The binder covers a mostly helical patch on a HEPN domain from Roseburia, where leucine, valine and tryptophan side chains lie among charged residues and accessible backbone groups. All structures and outcomes here are computed, and every statement about binding comes from a prediction of the interface, not a measurement.

Target sequence: MIKANSYYSIACNEFWYLRDAVSPVYCNPAAASAQQIAEKMLKSVAELVCTGIEKLMTSHNLRALYDEIKRVDTSLQLERKDLALLKDYYYDARYPGDNFVIVTVDELREALEIMLDVVEAVNCWRTSHELEILIDDPRGEFQSAMSRLKQKF

Starting binder, 81 residues: SRKYSAEEIRRRIREYEGSAAAEALAEAAAGSGEEGDRARELFDAIQAQIESLRELLDAGSQDYLRIDILYSLFVSNLAQL

A model of the two together, with the target as the first chain:
Amino acid sequence: MIKANSYYSIACNEFWYLRDAVSPVYCNPAAASAQQIAEKMLKSVAELVCTGIEKLMTSHNLRALYDEIKRVDTSLQLERKDLALLKDYYYDARYPGDNFVIVTVDELREALEIMLDVVEAVNCWRTSHELEILIDDPRGEFQSAMSRLKQKF
Amino acid sequence: SRKYSAEEIRRRIREYEGSAAAEALAEAAAGSGEEGDRARELFDAIQAQIESLRELLDAGSQDYLRIDILYSLFVSNLAQL
Repeated sequence: MIKANSYYSIACNEFWYLRDAVSPVYCNPAAASAQQIAEKMLKSVAELVCTGIEKLMTSHNLRALYDEIKRVDTSLQLERKDLALLKDYYYDARYPGDNFVIVTVDELREALEIMLDVVEAVNCWRTSHELEILIDDPRGEFQSAMSRLKQKF
Repeated sequence: SRKYSAEEIRRRIREYEGSAAAEALAEAAAGSGEEGDRARELFDAIQAQIESLRELLDAGSQDYLRIDILYSLFVSNLAQL
């Protein structure tokens, strides 16, 4: 049984919540949630394979997390440029200031696709190491949510 | 539970480090271009895995999950040589 107090379990719980909560009206919280899910998924791998990264584990920088994992494990394959896109939503979609953005529906769809790429990659990685997974088909589970983003007229 | 003994892990690391494959990879990793970049990525991953494995084993770590994962990554990377 996977413990609730873990990066992987918390990310999966947020995944299920986001799946049901996605709507085309207010995209900022969903984009920030997509970033947080990806971050926790990467941290769940980093804490198993990386050493000496205590400072990095408090970071929201997805590319830095991915780069540290890649130093040890080249089999986890993601597009670094996509991770950069998500990094900004932790702050820019949640806090006022010069960088604040209003996330569009198209931008949210892109963020969700990147989040799904991360969840799928971590699922494959966990399976290859005989670790339990909690989301059998992440992209399939999100099909209804993605459809809701298309249904607005 | 433990999938690999410390003795087996240390032996395999020594075999790699004394091998022609390790020497050839180190030379390729010093190269330039796309081929050099790929070789360097693989070389760095193997060296990081060896460093972590030795550190855990030397400390007498009972974190067998991490040890087993790191060793599996090491063996998998060696298969690419």

At the start, binder helix 4 lays L65, I69, L70 and L73 across target L48, V49, D73, W125, H129 and L131, while its R66 hydrogen-bonds to the backbone of target L48 and C50. From helix 3, A48 and Q49 meet target V72. Salt bridges join binder E41 to target K70 and binder K3 to target E130. All mutations are in the binder.

## Trial 1: K3M/L73M

K3M/L73M decreases predicted affinity relative to the starting design. Methionine cannot keep the salt bridge from loop residue K3 to target E130, and it is more flexible than the leucine resting against target D73 and H129. The variant cannot be placed reliably on the target, so its contacts are unknown.

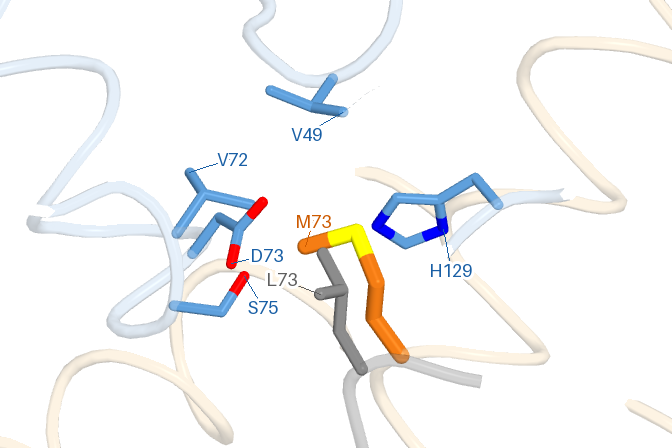
L73M near target V49, V72, D73 and H129, with the old side chain in gray, the new one in orange and target residues in blue. In every panel, a dashed line is a polar contact in that particular model; a bond that most other predictions lack is treated as absent in the text.

## Trial 2: E41N/S52K

E41N/S52K, on helix 3, is expected to hurt. Asparagine lacks the charge that pairs E41 with target K70, and a long, positive lysine replaces a serine that only grazes target T51. No dependable model of the complex emerges, and the starting sequence remains the working design.

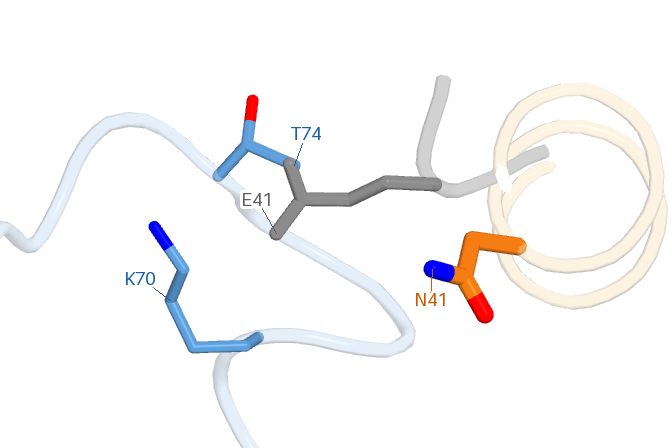
E41N beside target K70 and T74.

## Trial 3: K3H/N77S

With K3H/N77S, predicted affinity increases greatly. H3 gives up the salt bridge to target E130, and S77 on helix 4 loses the asparagine's marginal contact with target T74. Neither new residue engages the target steadily, although binder L73 now reaches target V49. The smaller serine may let helix 4 settle differently, but the contacts do not explain so large a gain. Both mutations enter the working design.

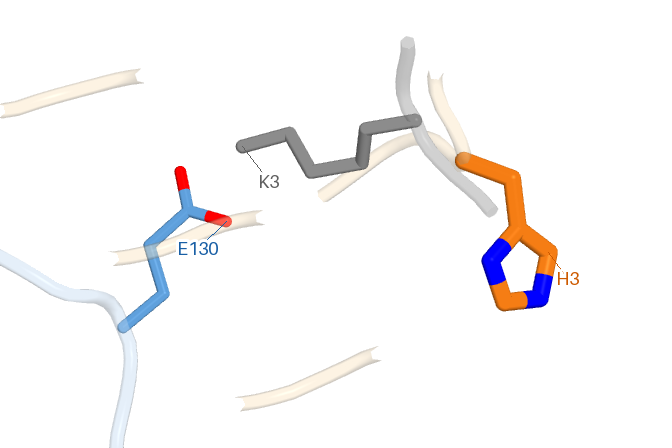
K3H beside target E130.

## Trial 4: L73V

L73V makes the modelled interaction stronger and is carried forward. The shorter side chain keeps target D73 and H129 but releases V49. Nearby, binder S72 gains a hydrogen bond to target H129, binder A45 meets target V72, and binder I69 trades target L48 and H129 for L131. Valine appears to help by allowing its neighbors a better fit.

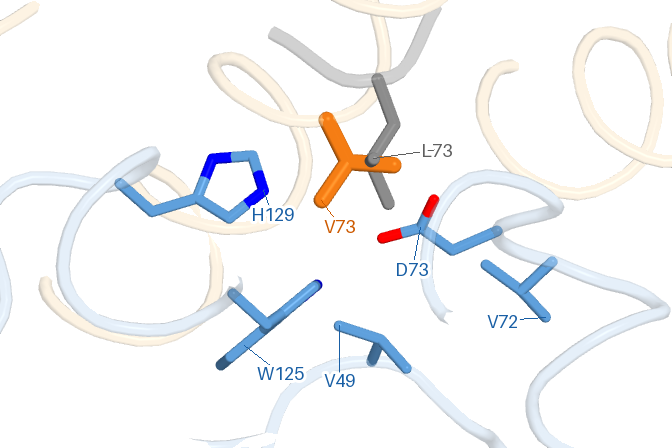
L73V among target V49, V72, D73, W125 and H129.

## Trial 5: S72R/V73L

S72R/V73L is disfavored by the calculation. Arginine exchanges the serine's hydrogen bond and packing with target H129 for a salt bridge to E130, while leucine retains target D73 and H129. Hydrogen bonds to target T51 and the E47 backbone appear elsewhere, but binder A45 leaves target V72 and binder I69 shifts from target L131 back to L48. The added polar contacts seem not to repay undoing the arrangement from trial 4.

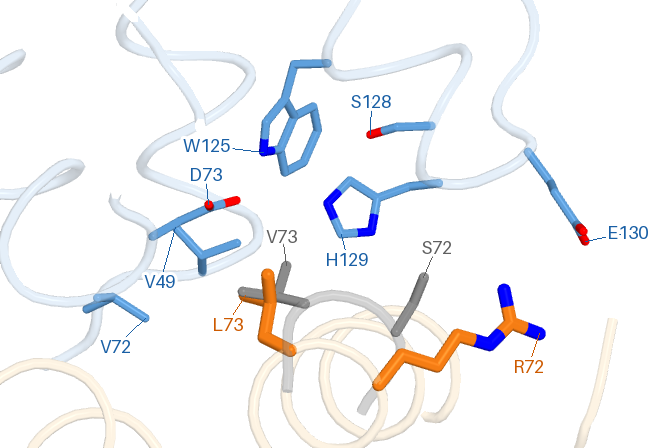
S72R/V73L with target V49, D73, H129 and E130.

## Trial 6: E41Y/R66M

The modelled interface deteriorates sharply with E41Y/R66M. Tyrosine replaces the salt bridge to target K70 with hydrogen bonds and packing, and also reaches T74. Methionine lies along target L48 through T51, but its side chain cannot donate the arginine's hydrogen bonds to that backbone. Binder A45 also loses target V72. Broader packing is apparently a poor substitute for the charged side chains, though either mutation could be responsible.

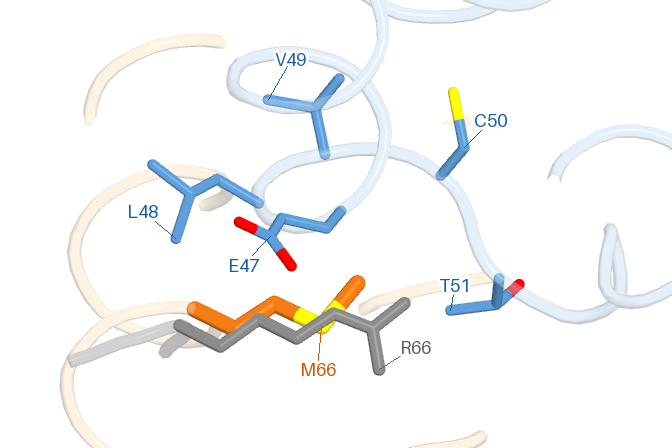
R66M alongside target E47, L48, V49, C50 and T51.

## Trial 7: Q80T

Q80T leaves predicted affinity about the same. The glutamine, near the end of helix 4, only brushes target T74 and S75, and threonine makes no lasting contact. This position probably contributes little, and the working design keeps Q80.

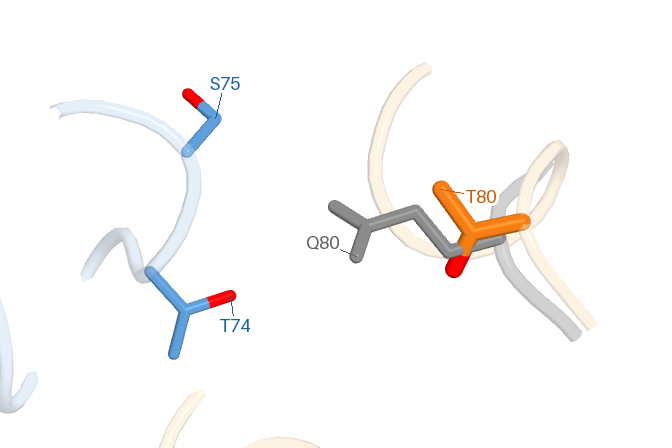
Q80T near target T74 and S75.

## Trial 8: S72Y

S72Y is expected to hurt considerably. Tyrosine still lies against target H129 but loses the serine's hydrogen bond to it. Binder V73 also leaves H129 and binder A45 leaves target V72, while binder I69 regains target L48 and H129. The ring is likely too bulky for a site where a short hydroxyl side chain can reach the histidine.

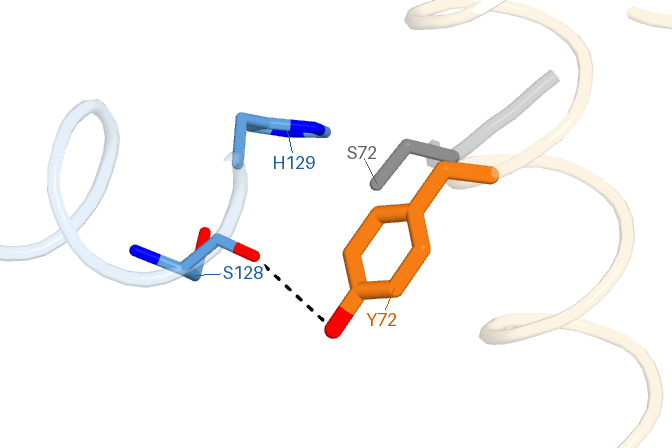
S72Y beside target S128 and H129.

## Trial 9: D44T/L70A

D44T/L70A makes the modelled interaction much weaker. Position 44 on helix 3 skims target R71 with either side chain. On helix 4, alanine is too short to replace the leucine against target V49, and binder R66 loses its packing with target L48. The lost hydrophobic contact is the likelier cause, although L70A is not tested alone.

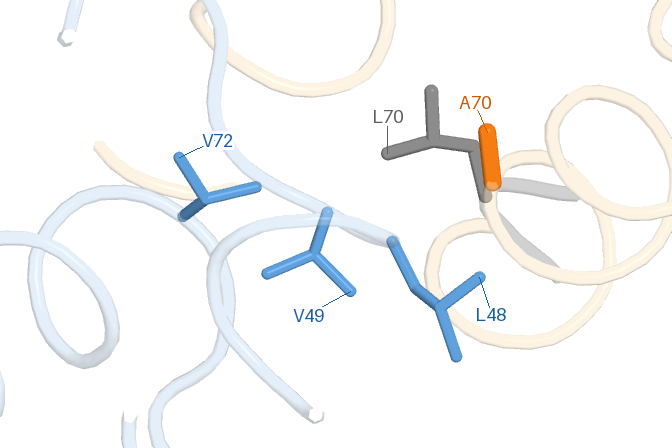
L70A facing target L48, V49 and V72.

## Trial 10: D44N/R66K

The calculation is essentially indifferent to D44N/R66K, which is not adopted. N44 stays at the fringe of target R71. Lysine preserves the packing against target L48 and the hydrogen bond to the C50 backbone, dropping the one to L48. A long, positive hydrogen-bond donor seems able to do most of the arginine's job.

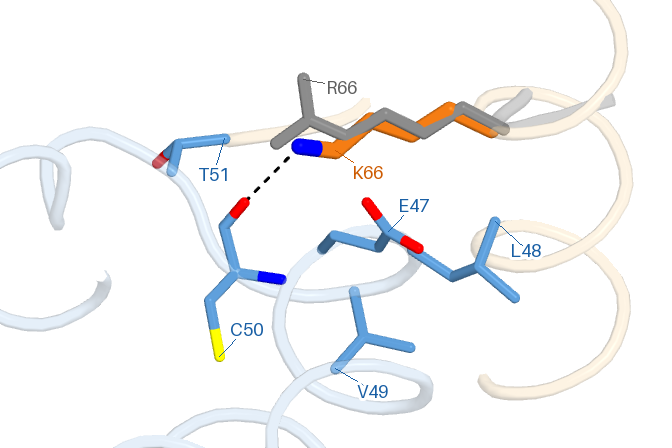
R66K alongside target E47, L48, V49, C50 and T51.

## Trial 11: H3K/L42H

The modelled interface improves with H3K/L42H, and both mutations join the working design. Lysine restores the salt bridge to target E130, while position 42 on helix 3 has only glancing contact with target T74 before and after. The recovered charge pair is the simplest explanation, but a contribution from H42 cannot be excluded.

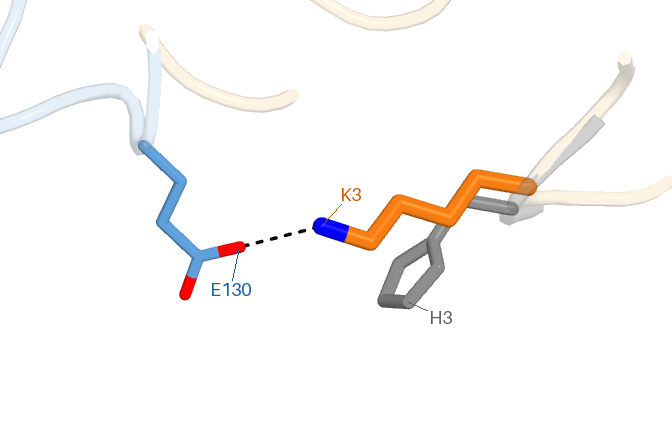
H3K beside target E130.

## Trial 12: E41L/I69F

Predicted affinity decreases steeply with E41L/I69F. Leucine cannot form the salt bridge to target K70, and phenylalanine puts a larger, rigid ring where isoleucine fits against target W125 and L131. Lost charge and crowding are both plausible causes, but the binding arrangement is too uncertain to show either.

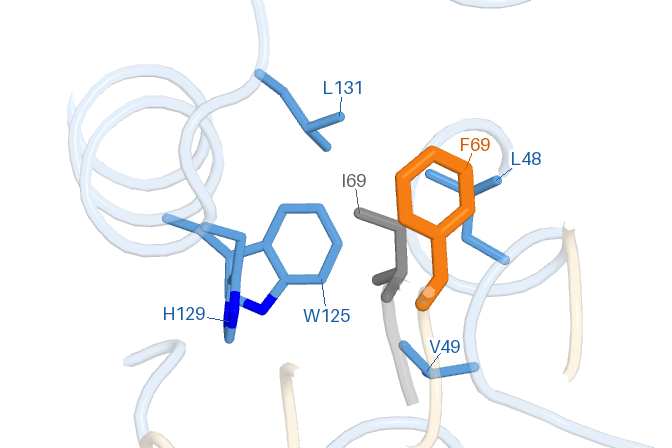
I69F among target L48, V49, W125, H129 and L131.

## Trial 13: E41D/R66V

E41D/R66V is strongly disfavored by the calculation. Aspartate keeps the negative charge but has less reach toward target K70, and the valine side chain cannot hydrogen-bond to the backbone of target L48 and C50. The prediction settles on no trustworthy complex, so these explanations rest on chemistry alone.

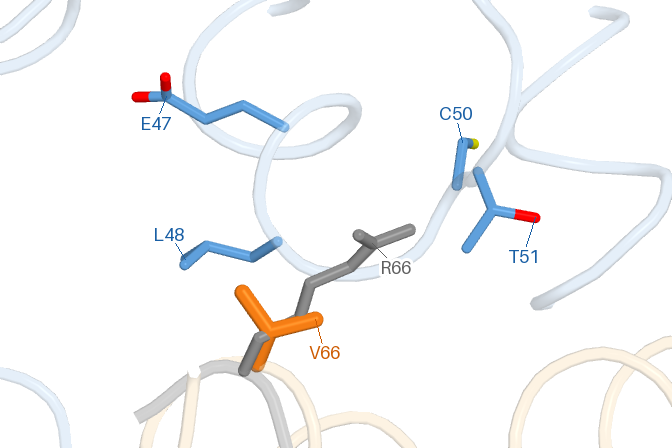
R66V near target E47, L48, C50 and T51.

## Trial 14: Q49M/L65V

Q49M/L65V is expected to hurt substantially. Methionine lacks the amide with which Q49 hydrogen-bonds to the backbone of target V72, and valine may fall short of target L48, which L65 contacts. The binder's placement is again unresolved, and the two effects cannot be separated.

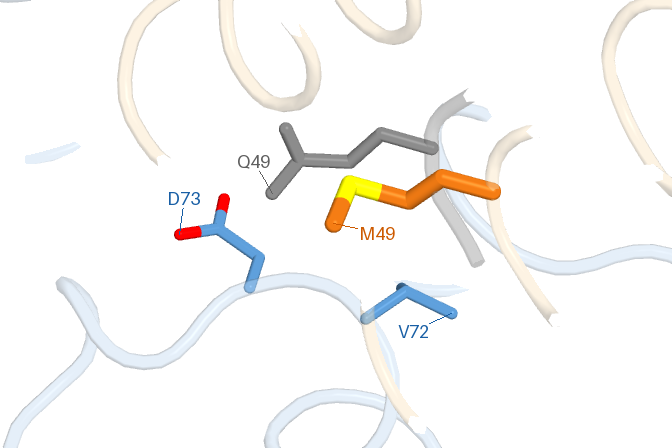
Q49M beside target V72 and D73.

## Trial 15: K3R/V73L

With K3R/V73L, the modelled interaction gets far weaker. R3 does not hold the salt bridge to target E130. Leucine regains target V49, but binder A45 and Q49 lose their packing against target V72, and binder I69 moves from target L131 to L48 and H129. This largely reverses trial 4, suggesting that extra bulk at position 73 unsettles both contacting helices.

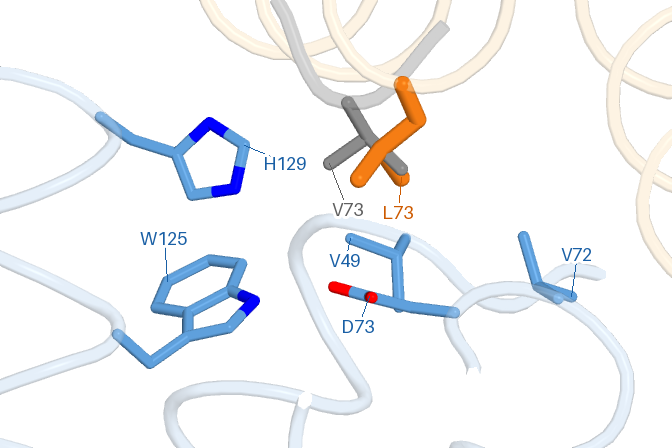
V73L among target V49, V72, D73, W125 and H129.

## Trial 16: K3R

K3R alone leaves the modelled interaction about as strong as before, and K3 is retained. Arginine forms the salt bridge to target E130 and adds a hydrogen bond to its backbone, with no evident benefit. Since either positive residue serves here, the loss in trial 15 points to V73L, at least in combination with R3.

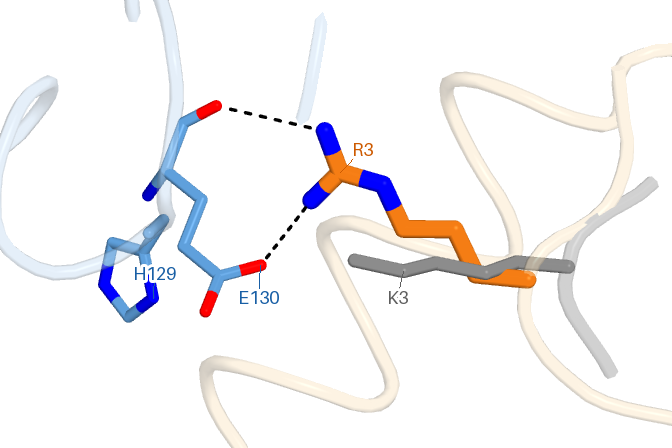
K3R beside target H129 and E130.

## Trial 17: H42L/S72T

H42L/S72T brings a large decrease in predicted affinity. Position 42 remains in marginal contact with target T74. Threonine keeps the hydrogen bond to target H129 but loses the serine's packing against it, perhaps because its extra methyl group hinders the approach. These small contact changes do not fully explain the loss, and removing H42 may also matter.

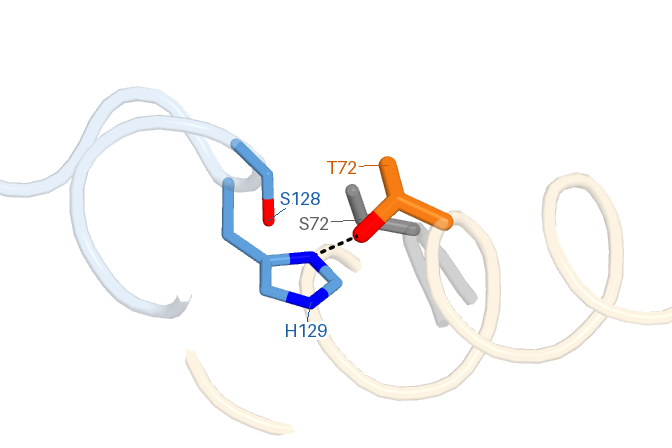
S72T beside target S128 and H129.

## Trial 18: A45T/L65R

The modelled interface deteriorates markedly with A45T/L65R. Threonine maintains contact with target V72, while arginine leaves target L48 for L131. Binder S72 and V73 both lose their packing against target H129, although binder I69 gains it and binder S52 hydrogen-bonds to target T51. Replacing a hydrophobic contact with a charged side chain may shift helix 4, but added bulk at position 45 could contribute.

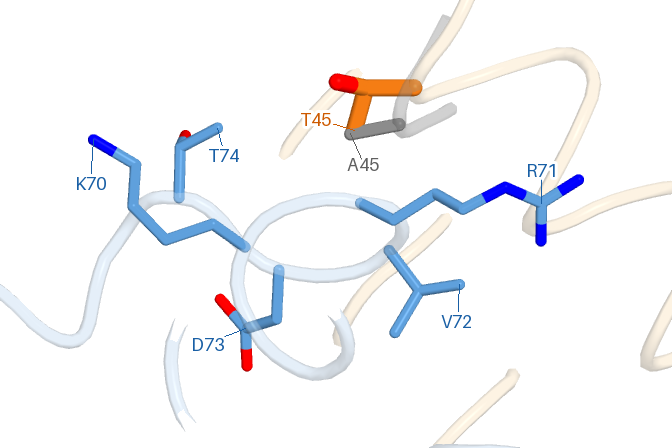
A45T near target K70, R71, V72, D73 and T74.

## The resulting design

The best design overall is the working design from trial 11, which the calculation strongly favors over the start. It carries L42H/L73V/N77S, with position 3 back at its original lysine, and its interface is predicted with confidence.

Final sequence: SRKYSAEEIRRRIREYEGSAAAEALAEAAAGSGEEGDRAREHFDAIQAQIESLRELLDAGSQDYLRIDILYSVFVSSLAQL

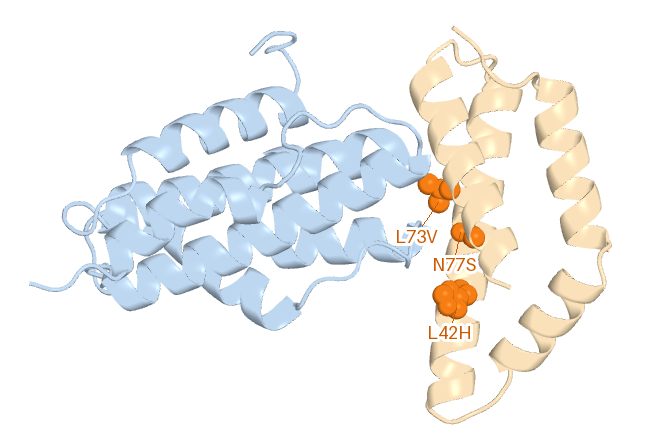
The whole final complex, with the target in pale blue, the binder in pale orange and side chains that differ from the start as orange spheres.

## What this target wants from a binder

The predictions favor an aliphatic face on binder helix 4, with L65 against target L48, I69 against target W125 and L131, and L70 against target V49. Beside target H129, they favor small binder residues: a hydrogen-bonding serine at 72 and valine over leucine at 73. These two preferences have support from single mutations, whereas most others are inferred from pairs. On helix 3, the favored design surrounds target V72 with A45, A48 and the backbone-binding amide of Q49.

Around this center, the predictions favor lysine or arginine at binder position 3 for target E130, glutamate at 41 for target K70, and arginine or lysine at 66 for the target backbone around C50. Binder H42 and S77 accompany predicted gains without a clear contact role. The changes to avoid are added bulk at 72 or 73 and, less certainly, shortening the leucines at 65 and 70, placing a charge at 65 or a ring at 69, and making 41, 49 or 66 hydrophobic.